Side-chain swaps in a minibinder for an MmcQ/YjbR family protein

The target is an MmcQ/YjbR family DNA-binding protein from Fructilactobacillus fructivorans. The site is formed mostly by loops and strands, and mixes aromatic and aliphatic side chains with charged and polar ones.

Target sequence: MQTRDDVIKYIKKQFDVEPDHPFKEYPQYLAFRHKDDQKWFALIMDVPKDRLGLDGTDEIDVLDVKVDPDVAGLLKQSKGYLPAYHMNKEHWITIVLGDVDSKQVQKMIKDSFKMTQ

The starting minibinder has 72 residues: MTPRERRRRALLRAQNKELSKLMLLGARLEKAQRRAKAGGATPEIRAEIRETKRLRGEVKAIDEQIERQLAQ

This is the structural model for those sequences.
Amino acid sequence: MQTRDDVIKYIKKQFDVEPDHPFKEYPQYLAFRHKDDQKWFALIMDVPKDRLGLDGTDEIDVLDVKVDPDVAGLLKQSKGYLPAYHMNKEHWITIVLGDVDSKQVQKMIKDSFKMTQ
Amino acid sequence: MTPRERRRRALLRAQNKELSKLMLLGARLEKAQRRAKAGGATPEIRAEIRETKRLRGEVKAIDEQIERQLAQ
């Protein structure tokens, strides 16, 4: 899970879900929704580093997923996990793509999908 | 559909609306913050930032209420 394309392919293969573009002004923002009730379980955004509290202004791809609040606090101590961008920081976490092991990213996506079923 | 299933689906539909609002308000806030950085934080831009943050707080509180009900 090094790129947004890797995440898109994984979610399609695992859950048969394709992203949509809910925000016309942000064409690179992608939402992943359950087919039956349209509940969001993942988002991909291109975000300037300084908006995430990182050094620099380059845009990077991040993945927002729903997470257990007890787990979120611990994960934020690890590389590639940040307080949720835009979403509720108590229930969501931001993952910097490429900074977190691919199997762990897959687990985080699966857990978010299950939590939102 | 049972009453319990109907209630759960109603809560999920309500939560979808709140999450959509939260994302749109986040994008709105980010846009206002970028305008402030580029052209200066006029009173109008500062008011937009304050209002958007206030609205995001209200949406988060509703989302939290729905989360508690879904956990029952």

The binder's first helix runs past target Lys39, Trp40, Phe23 and Arg51, while its second meets the target loop around Asn88 and His91. All structures and outcomes here are computational predictions of the interface and its quality, and none has been checked by experiment. Each variant makes one swap in the reference, the best design so far, and is compared with it.

1. Problem: What does Arg34Trp, in the binder's first helix, do to the starting design? Solution: The swap is predicted to be neutral. Arginine rests against target Arg51, whereas tryptophan finds no lasting partner. Losing a contact between like charges may cost little, and the starting design remains the reference.

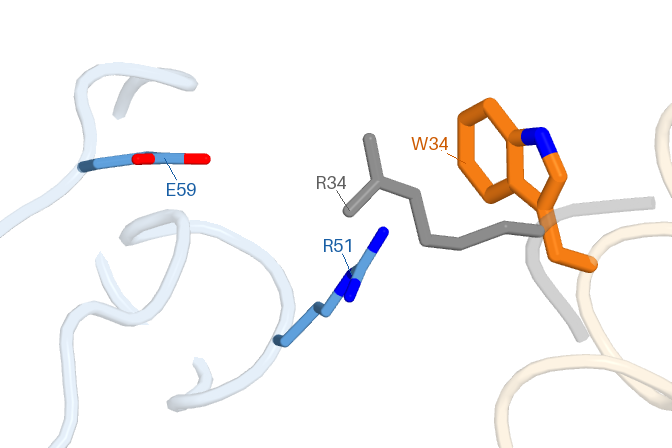
Arg34Trp near target Arg51 and Glu59, with the old side chain gray, the new one orange and target residues blue, as in every close-up. Here and below, any dashes link polar atoms that lie close in one sampled model; the description keeps to bonds found in a majority of the models.

2. Problem: How does Asn16Gln, which lengthens an amide on the first helix, fare? Solution: It ranks level with the reference and is not kept. The side chain trades contact with target Lys39 for contact with Trp40, apparently an even exchange.

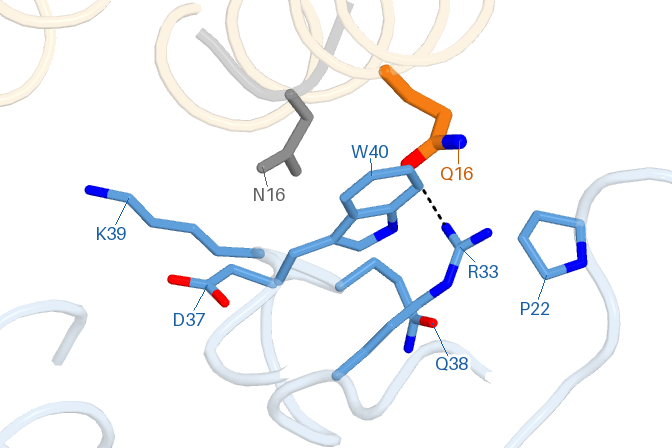
Asn16Gln among target residues including Gln38, Lys39 and Trp40.

3. Problem: What follows from Asp63Leu in the second helix? Solution: The variant ranks lower. Aspartate hydrogen-bonds to target Asn88, which leucine's hydrocarbon side chain cannot do. That loss is a plausible cause, but the variant cannot be placed reliably on the target, so its contacts are unknown.

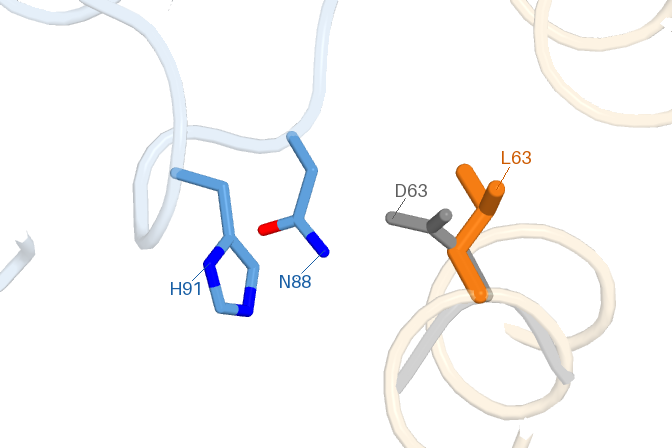
Asp63Leu, overlaid on the earlier design's pose, beside target Asn88 and His91.

4. Problem: What is the effect of Met23Phe, midway along the first helix? Solution: The predicted effect is positive, and this variant becomes the reference. Methionine sits among target Phe23, Trp40, Leu43, Met45, His86 and Met87. Phenylalanine keeps these neighbors and adds Tyr29, suggesting that a broad ring fills this largely hydrophobic patch better. The gain comes even though binder Arg56 loses its hydrogen bond to the backbone of target His86.

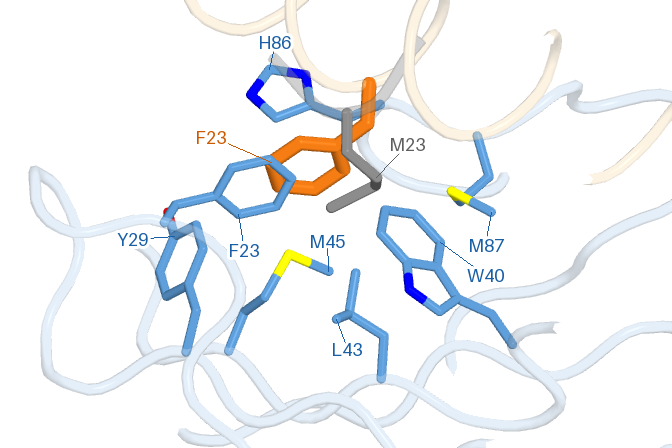
Binder Met23Phe among target Phe23, Tyr29, Trp40, Leu43, Met45, His86 and Met87.

5. Problem: Where does Glu30Gly, in the first helix, rank? Solution: It ranks far lower. Glutamate lies against target Arg51, Tyr85 and His86, with a salt bridge to the arginine and a hydrogen bond to the tyrosine. Glycine has no side chain to do this and may also loosen the helix, though the variant's position on the target is uncertain.

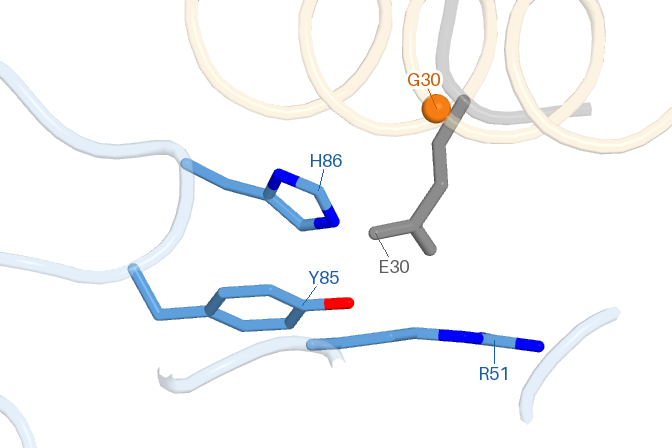
Glu30Gly beside target Arg51, Tyr85 and His86.

6. Problem: What happens when Glu30Arg reverses the charge there? Solution: The swap is predicted to be strongly deleterious. No dependable model of the complex emerges, but a positive side chain would forfeit the salt bridge to target Arg51 and could be repelled by it.

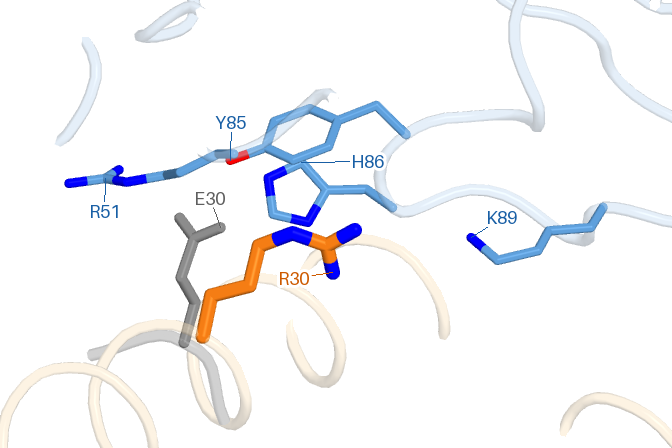
Glu30Arg with target Arg51, Tyr85, His86 and Lys89.

7. Problem: How does Ser20Tyr, in the first helix, compare? Solution: It is far superior by the score and joins Met23Phe in the reference. Serine only grazes target Trp40, while tyrosine lies against both Trp40 and target Phe23. Binder Asn16 also gains contact with Trp40. The large ring probably covers aromatic surface that serine leaves exposed.

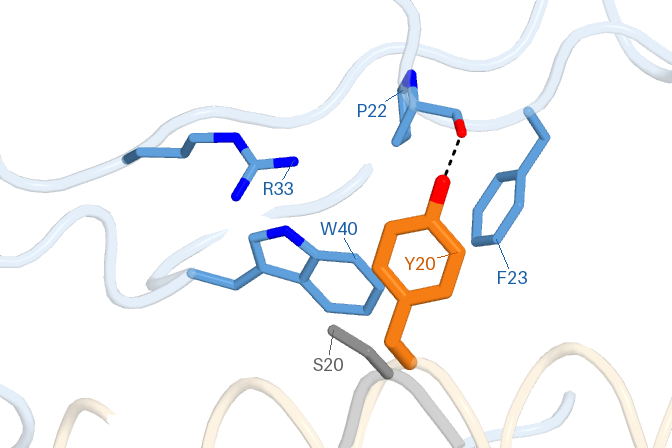
Ser20Tyr with target Pro22, Phe23, Arg33 and Trp40.

8. Problem: What does Arg13Ile do, earlier in the same helix? Solution: The ranking hardly moves, and the reference stands. Isoleucine touches target Asp37 as arginine does, so a positive charge seems unnecessary here. Binder Leu12 and Gln15 lose their packing against target Lys39 at no evident cost.

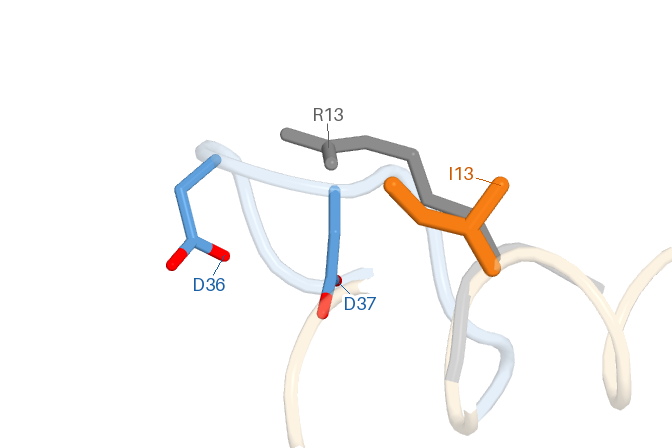
Arg13Ile beside target Asp36 and Asp37.

9. Problem: What about Arg13Lys at that position? Solution: This variant is predicted to bind more weakly. Lysine preserves the charge but holds no stable contact with the target. Since arginine and isoleucine both reach target Asp37, that contact may matter more than charge.

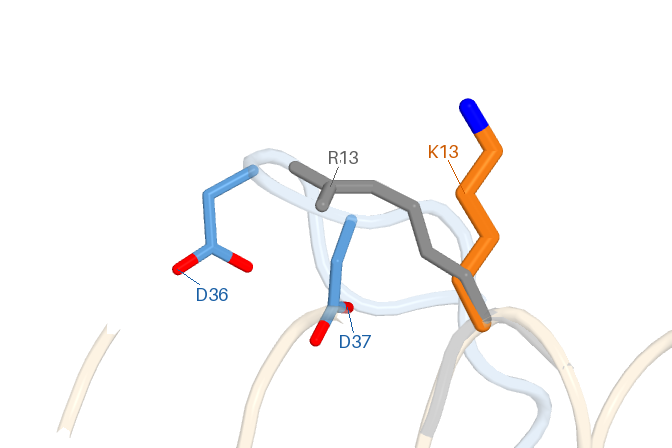
Arg13Lys beside target Asp36 and Asp37.

10. Problem: How does Glu64Asn, in the second helix, affect the design? Solution: The predicted effect is negligible, so glutamate stays. Asparagine keeps the hydrogen bond to target Asn88 and loses the one to His91. It also removes a negative charge near target Glu90, which now forms a salt bridge with binder Lys60, while binder Arg56 nears the like charge of target Lys89. These changes may cancel.

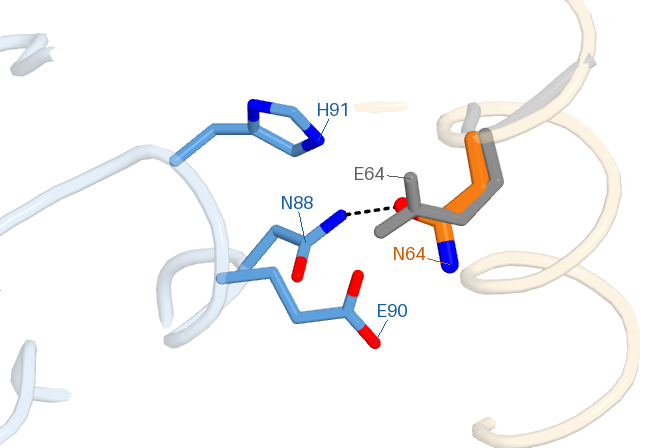
Glu64Asn with target Asn88, Glu90 and His91.

11. Problem: What is predicted for Asp63His, one residue earlier? Solution: The variant is far inferior by the score. Histidine still hydrogen-bonds to target Asn88 and adds packing against Asn88 and His91, so the local contacts do not explain the drop. On the other helix, binder Gln15 loses contact with target Lys39, and Asn16 with target Trp40 and the Gln38 backbone. Perhaps the bulkier residue shifts the binder.

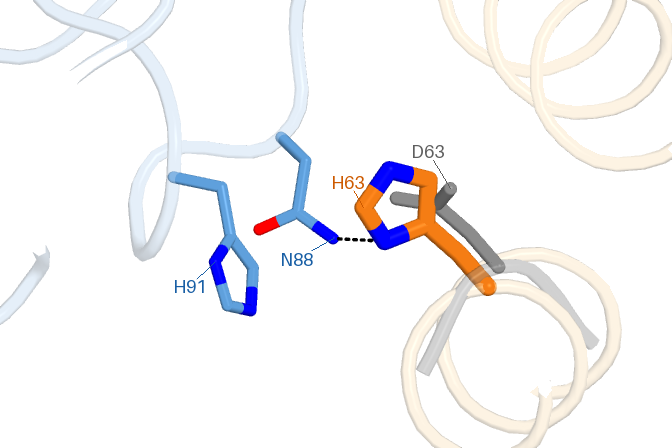
Asp63His beside target Asn88 and His91.

12. Problem: What does Phe23Met, a return to the binder's starting residue, do with Tyr20 present? Solution: Binding is predicted to be much weaker. Methionine touches all of the ring's target partners, including Tyr29, and Met87 too, so phenylalanine's advantage probably lies in shape and rigidity more than reach. Elsewhere, binder Arg8, Asn16 and Leu19 lose contacts with target Met115, Trp40 and Trp92, respectively.

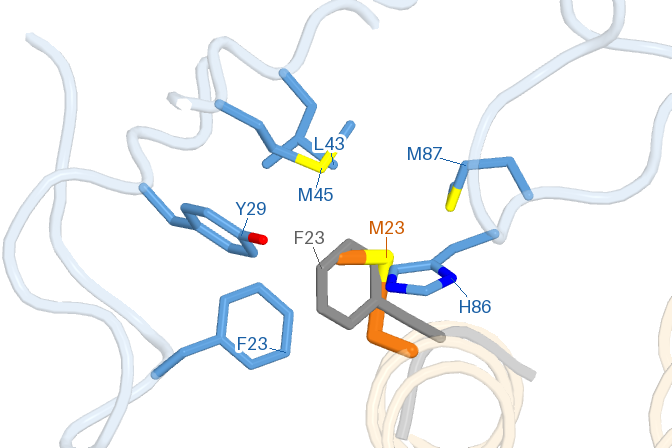
Binder Phe23Met among target Phe23, Tyr29, Leu43, Met45, His86 and Met87.

13. Problem: How does Glu30Asp, a shorter acid on the first helix, fare? Solution: The predicted effect is strongly negative. Aspartate retains the salt bridge to target Arg51 and the hydrogen bond to Tyr85, but no longer nestles against them or His86. A new salt bridge from binder Lys37 to target Asp50 does not rescue it. Together with the glycine and arginine variants, this suggests that the position needs glutamate's length as well as its charge.

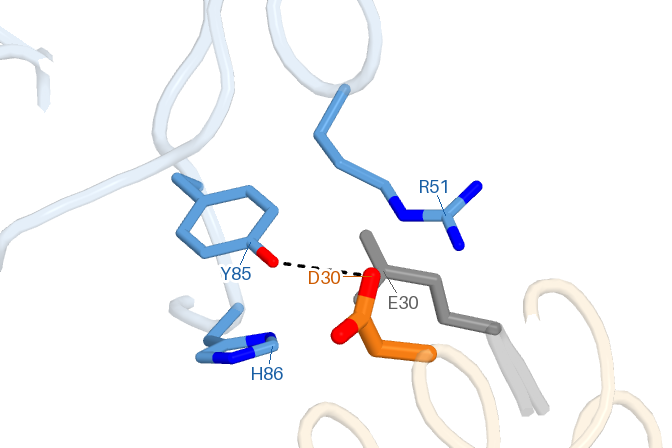
Glu30Asp beside target Arg51, Tyr85 and His86.

14. Problem: Where does Lys60Asn, in the second helix, rank? Solution: It ranks below the reference. Lysine lies along target Asn88, which the shorter asparagine only brushes. Reduced packing is a likely cause, and binder Arg56 also comes close to the like charge of target Lys89.

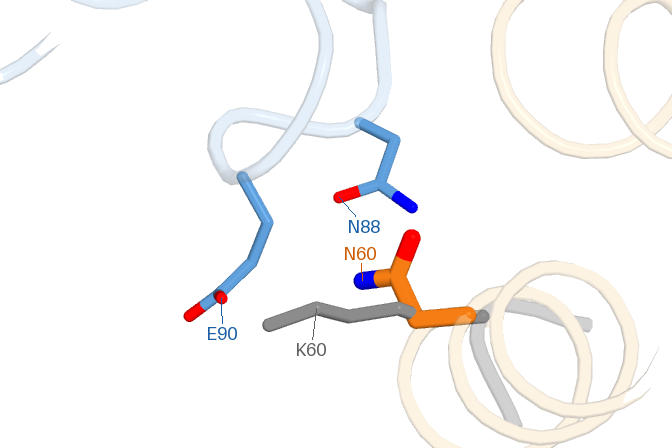
Lys60Asn with target Asn88 and Glu90.

15. Problem: What happens when Leu12Glu adds an acid to the first helix? Solution: The swap is predicted to be neutral and is not carried forward. Glutamate keeps leucine's contacts with target Lys39 and Thr116 and adds a salt bridge to Lys39. The cost of drawing charged groups out of water may offset that attraction.

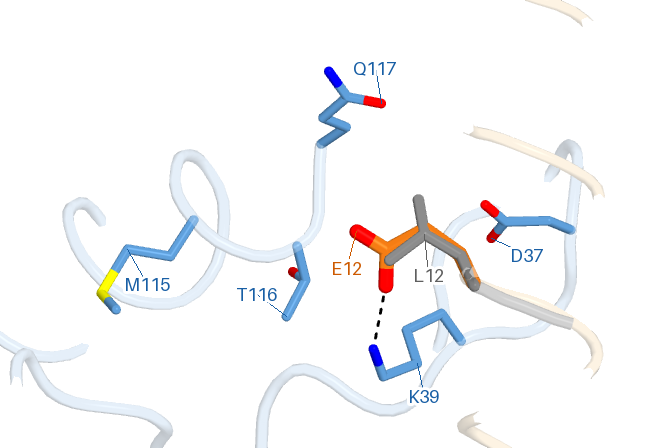
Leu12Glu among target residues including Asp37, Lys39 and Thr116.

16. Problem: How does Leu12Asp compare with the reference? Solution: It is inferior by the score. Aspartate also pairs with target Lys39, but loses Thr116 and sits close to the negative target Asp37. Binder Arg8 gives up its hydrogen bond to the target Met115 backbone, and binder Leu19 its contact with target Trp40. Repulsion and poorer packing may together outweigh the salt bridge.

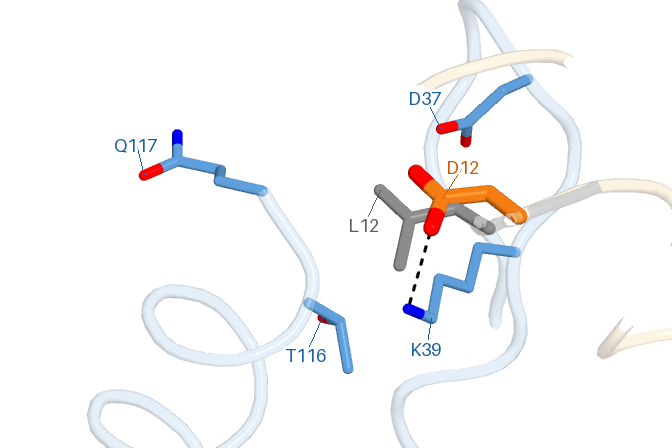
Leu12Asp with target Asp37, Lys39, Thr116 and Gln117.

17. Problem: What does the opposite charge, Leu12Lys, do? Solution: It ranks about the same, and leucine stays. Lysine touches target Asp37 and Lys39 and forms a salt bridge with Asp37. Like aspartate, it loses target Thr116 and the bond from binder Arg8 to target Met115, but here attraction to Asp37 may compensate.

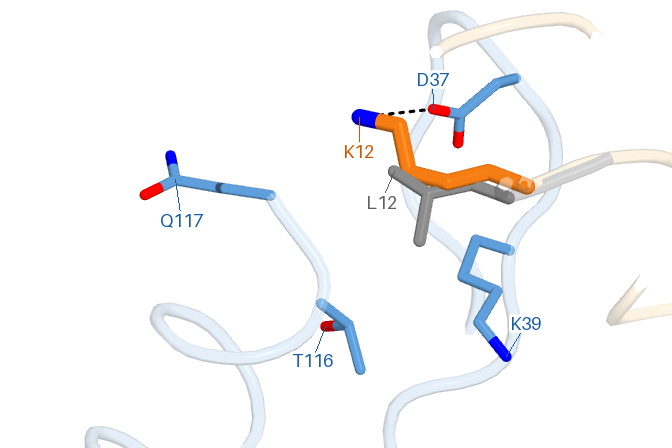
Leu12Lys with target Asp37, Lys39, Thr116 and Gln117.

18. Problem: What is the effect of Leu19Val in the first helix? Solution: It is predicted to be deleterious. Leucine contacts target Trp40, Met87 and Trp92, and the shorter valine misses Trp92. Binder Asn16 also loses its packing against Trp40. Valine seems to give up contact for nothing in return, and generally suits helices less well.

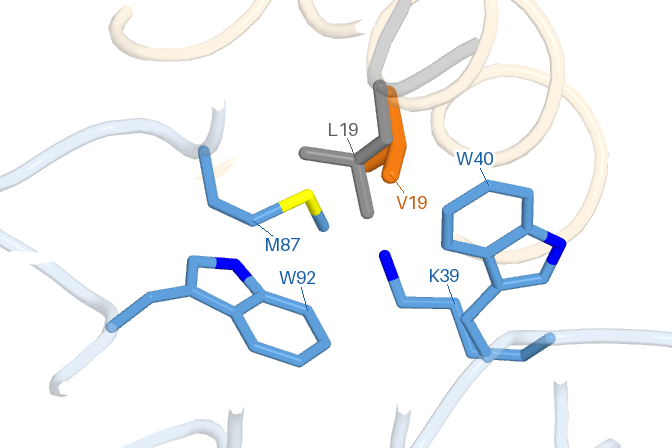
Leu19Val with target Lys39, Trp40, Met87 and Trp92.

19. Problem: What is the effect of Leu19Asp at the same position? Solution: The variant is predicted to bind much more tightly and becomes the reference. Aspartate also misses target Trp92 and keeps Trp40 and Met87, but unlike valine it forms a salt bridge with target Lys39, the likely source of the gain. Binder Gln15 adds a hydrogen bond to target Lys66, and binder Leu12 and Phe23 gain contacts with target Asp37 and Met87, respectively.

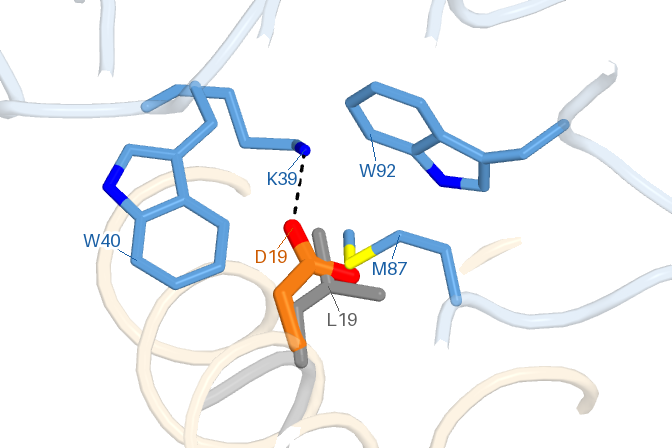
Leu19Asp with target Lys39, Trp40, Met87 and Trp92.

The best design overall carries Leu19Asp, Ser20Tyr and Met23Phe. It ranks far higher than the start, and its interface is predicted with confidence.

Final sequence: MTPRERRRRALLRAQNKEDYKLFLLGARLEKAQRRAKAGGATPEIRAEIRETKRLRGEVKAIDEQIERQLAQ

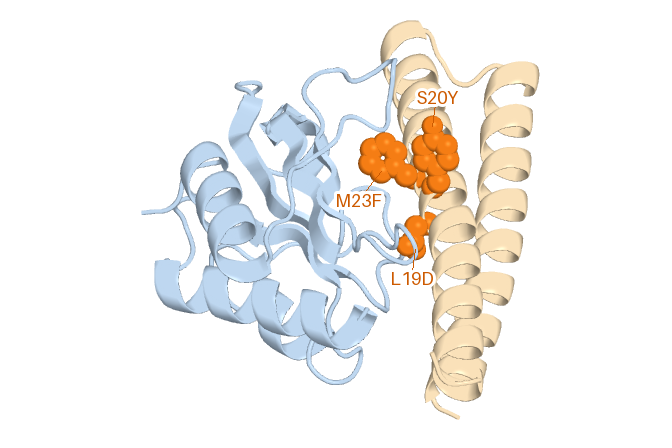
The final complex, with the target pale blue, the binder pale orange and side chains that differ from the start as orange spheres.

The predictions favor an interface carried by binder positions 19, 20, 23 and 30. Tyrosine at 20 covers target Phe23 and Trp40 and hydrogen-bonds to the Pro22 backbone, while phenylalanine at 23 occupies the patch around target Tyr29, Leu43 and Met45. Acids flank these rings, with aspartate at 19 meeting target Lys39 and glutamate at 30 meeting target Arg51 and Tyr85. On the second helix, the predictions favor keeping Lys60 and Asp63 against target Asn88.

Binder positions 16, 34 and 64 each tolerate the one swap tried, position 12 accepts leucine, glutamate or lysine, and position 13 accepts arginine or isoleucine. The predictions disfavor aspartate at 12, lysine at 13, valine at 19, asparagine at 60 and leucine at 63. The largest predicted penalties come from histidine at 63, a return to methionine at 23, and removing, shortening or reversing the charge of the Glu30 side chain.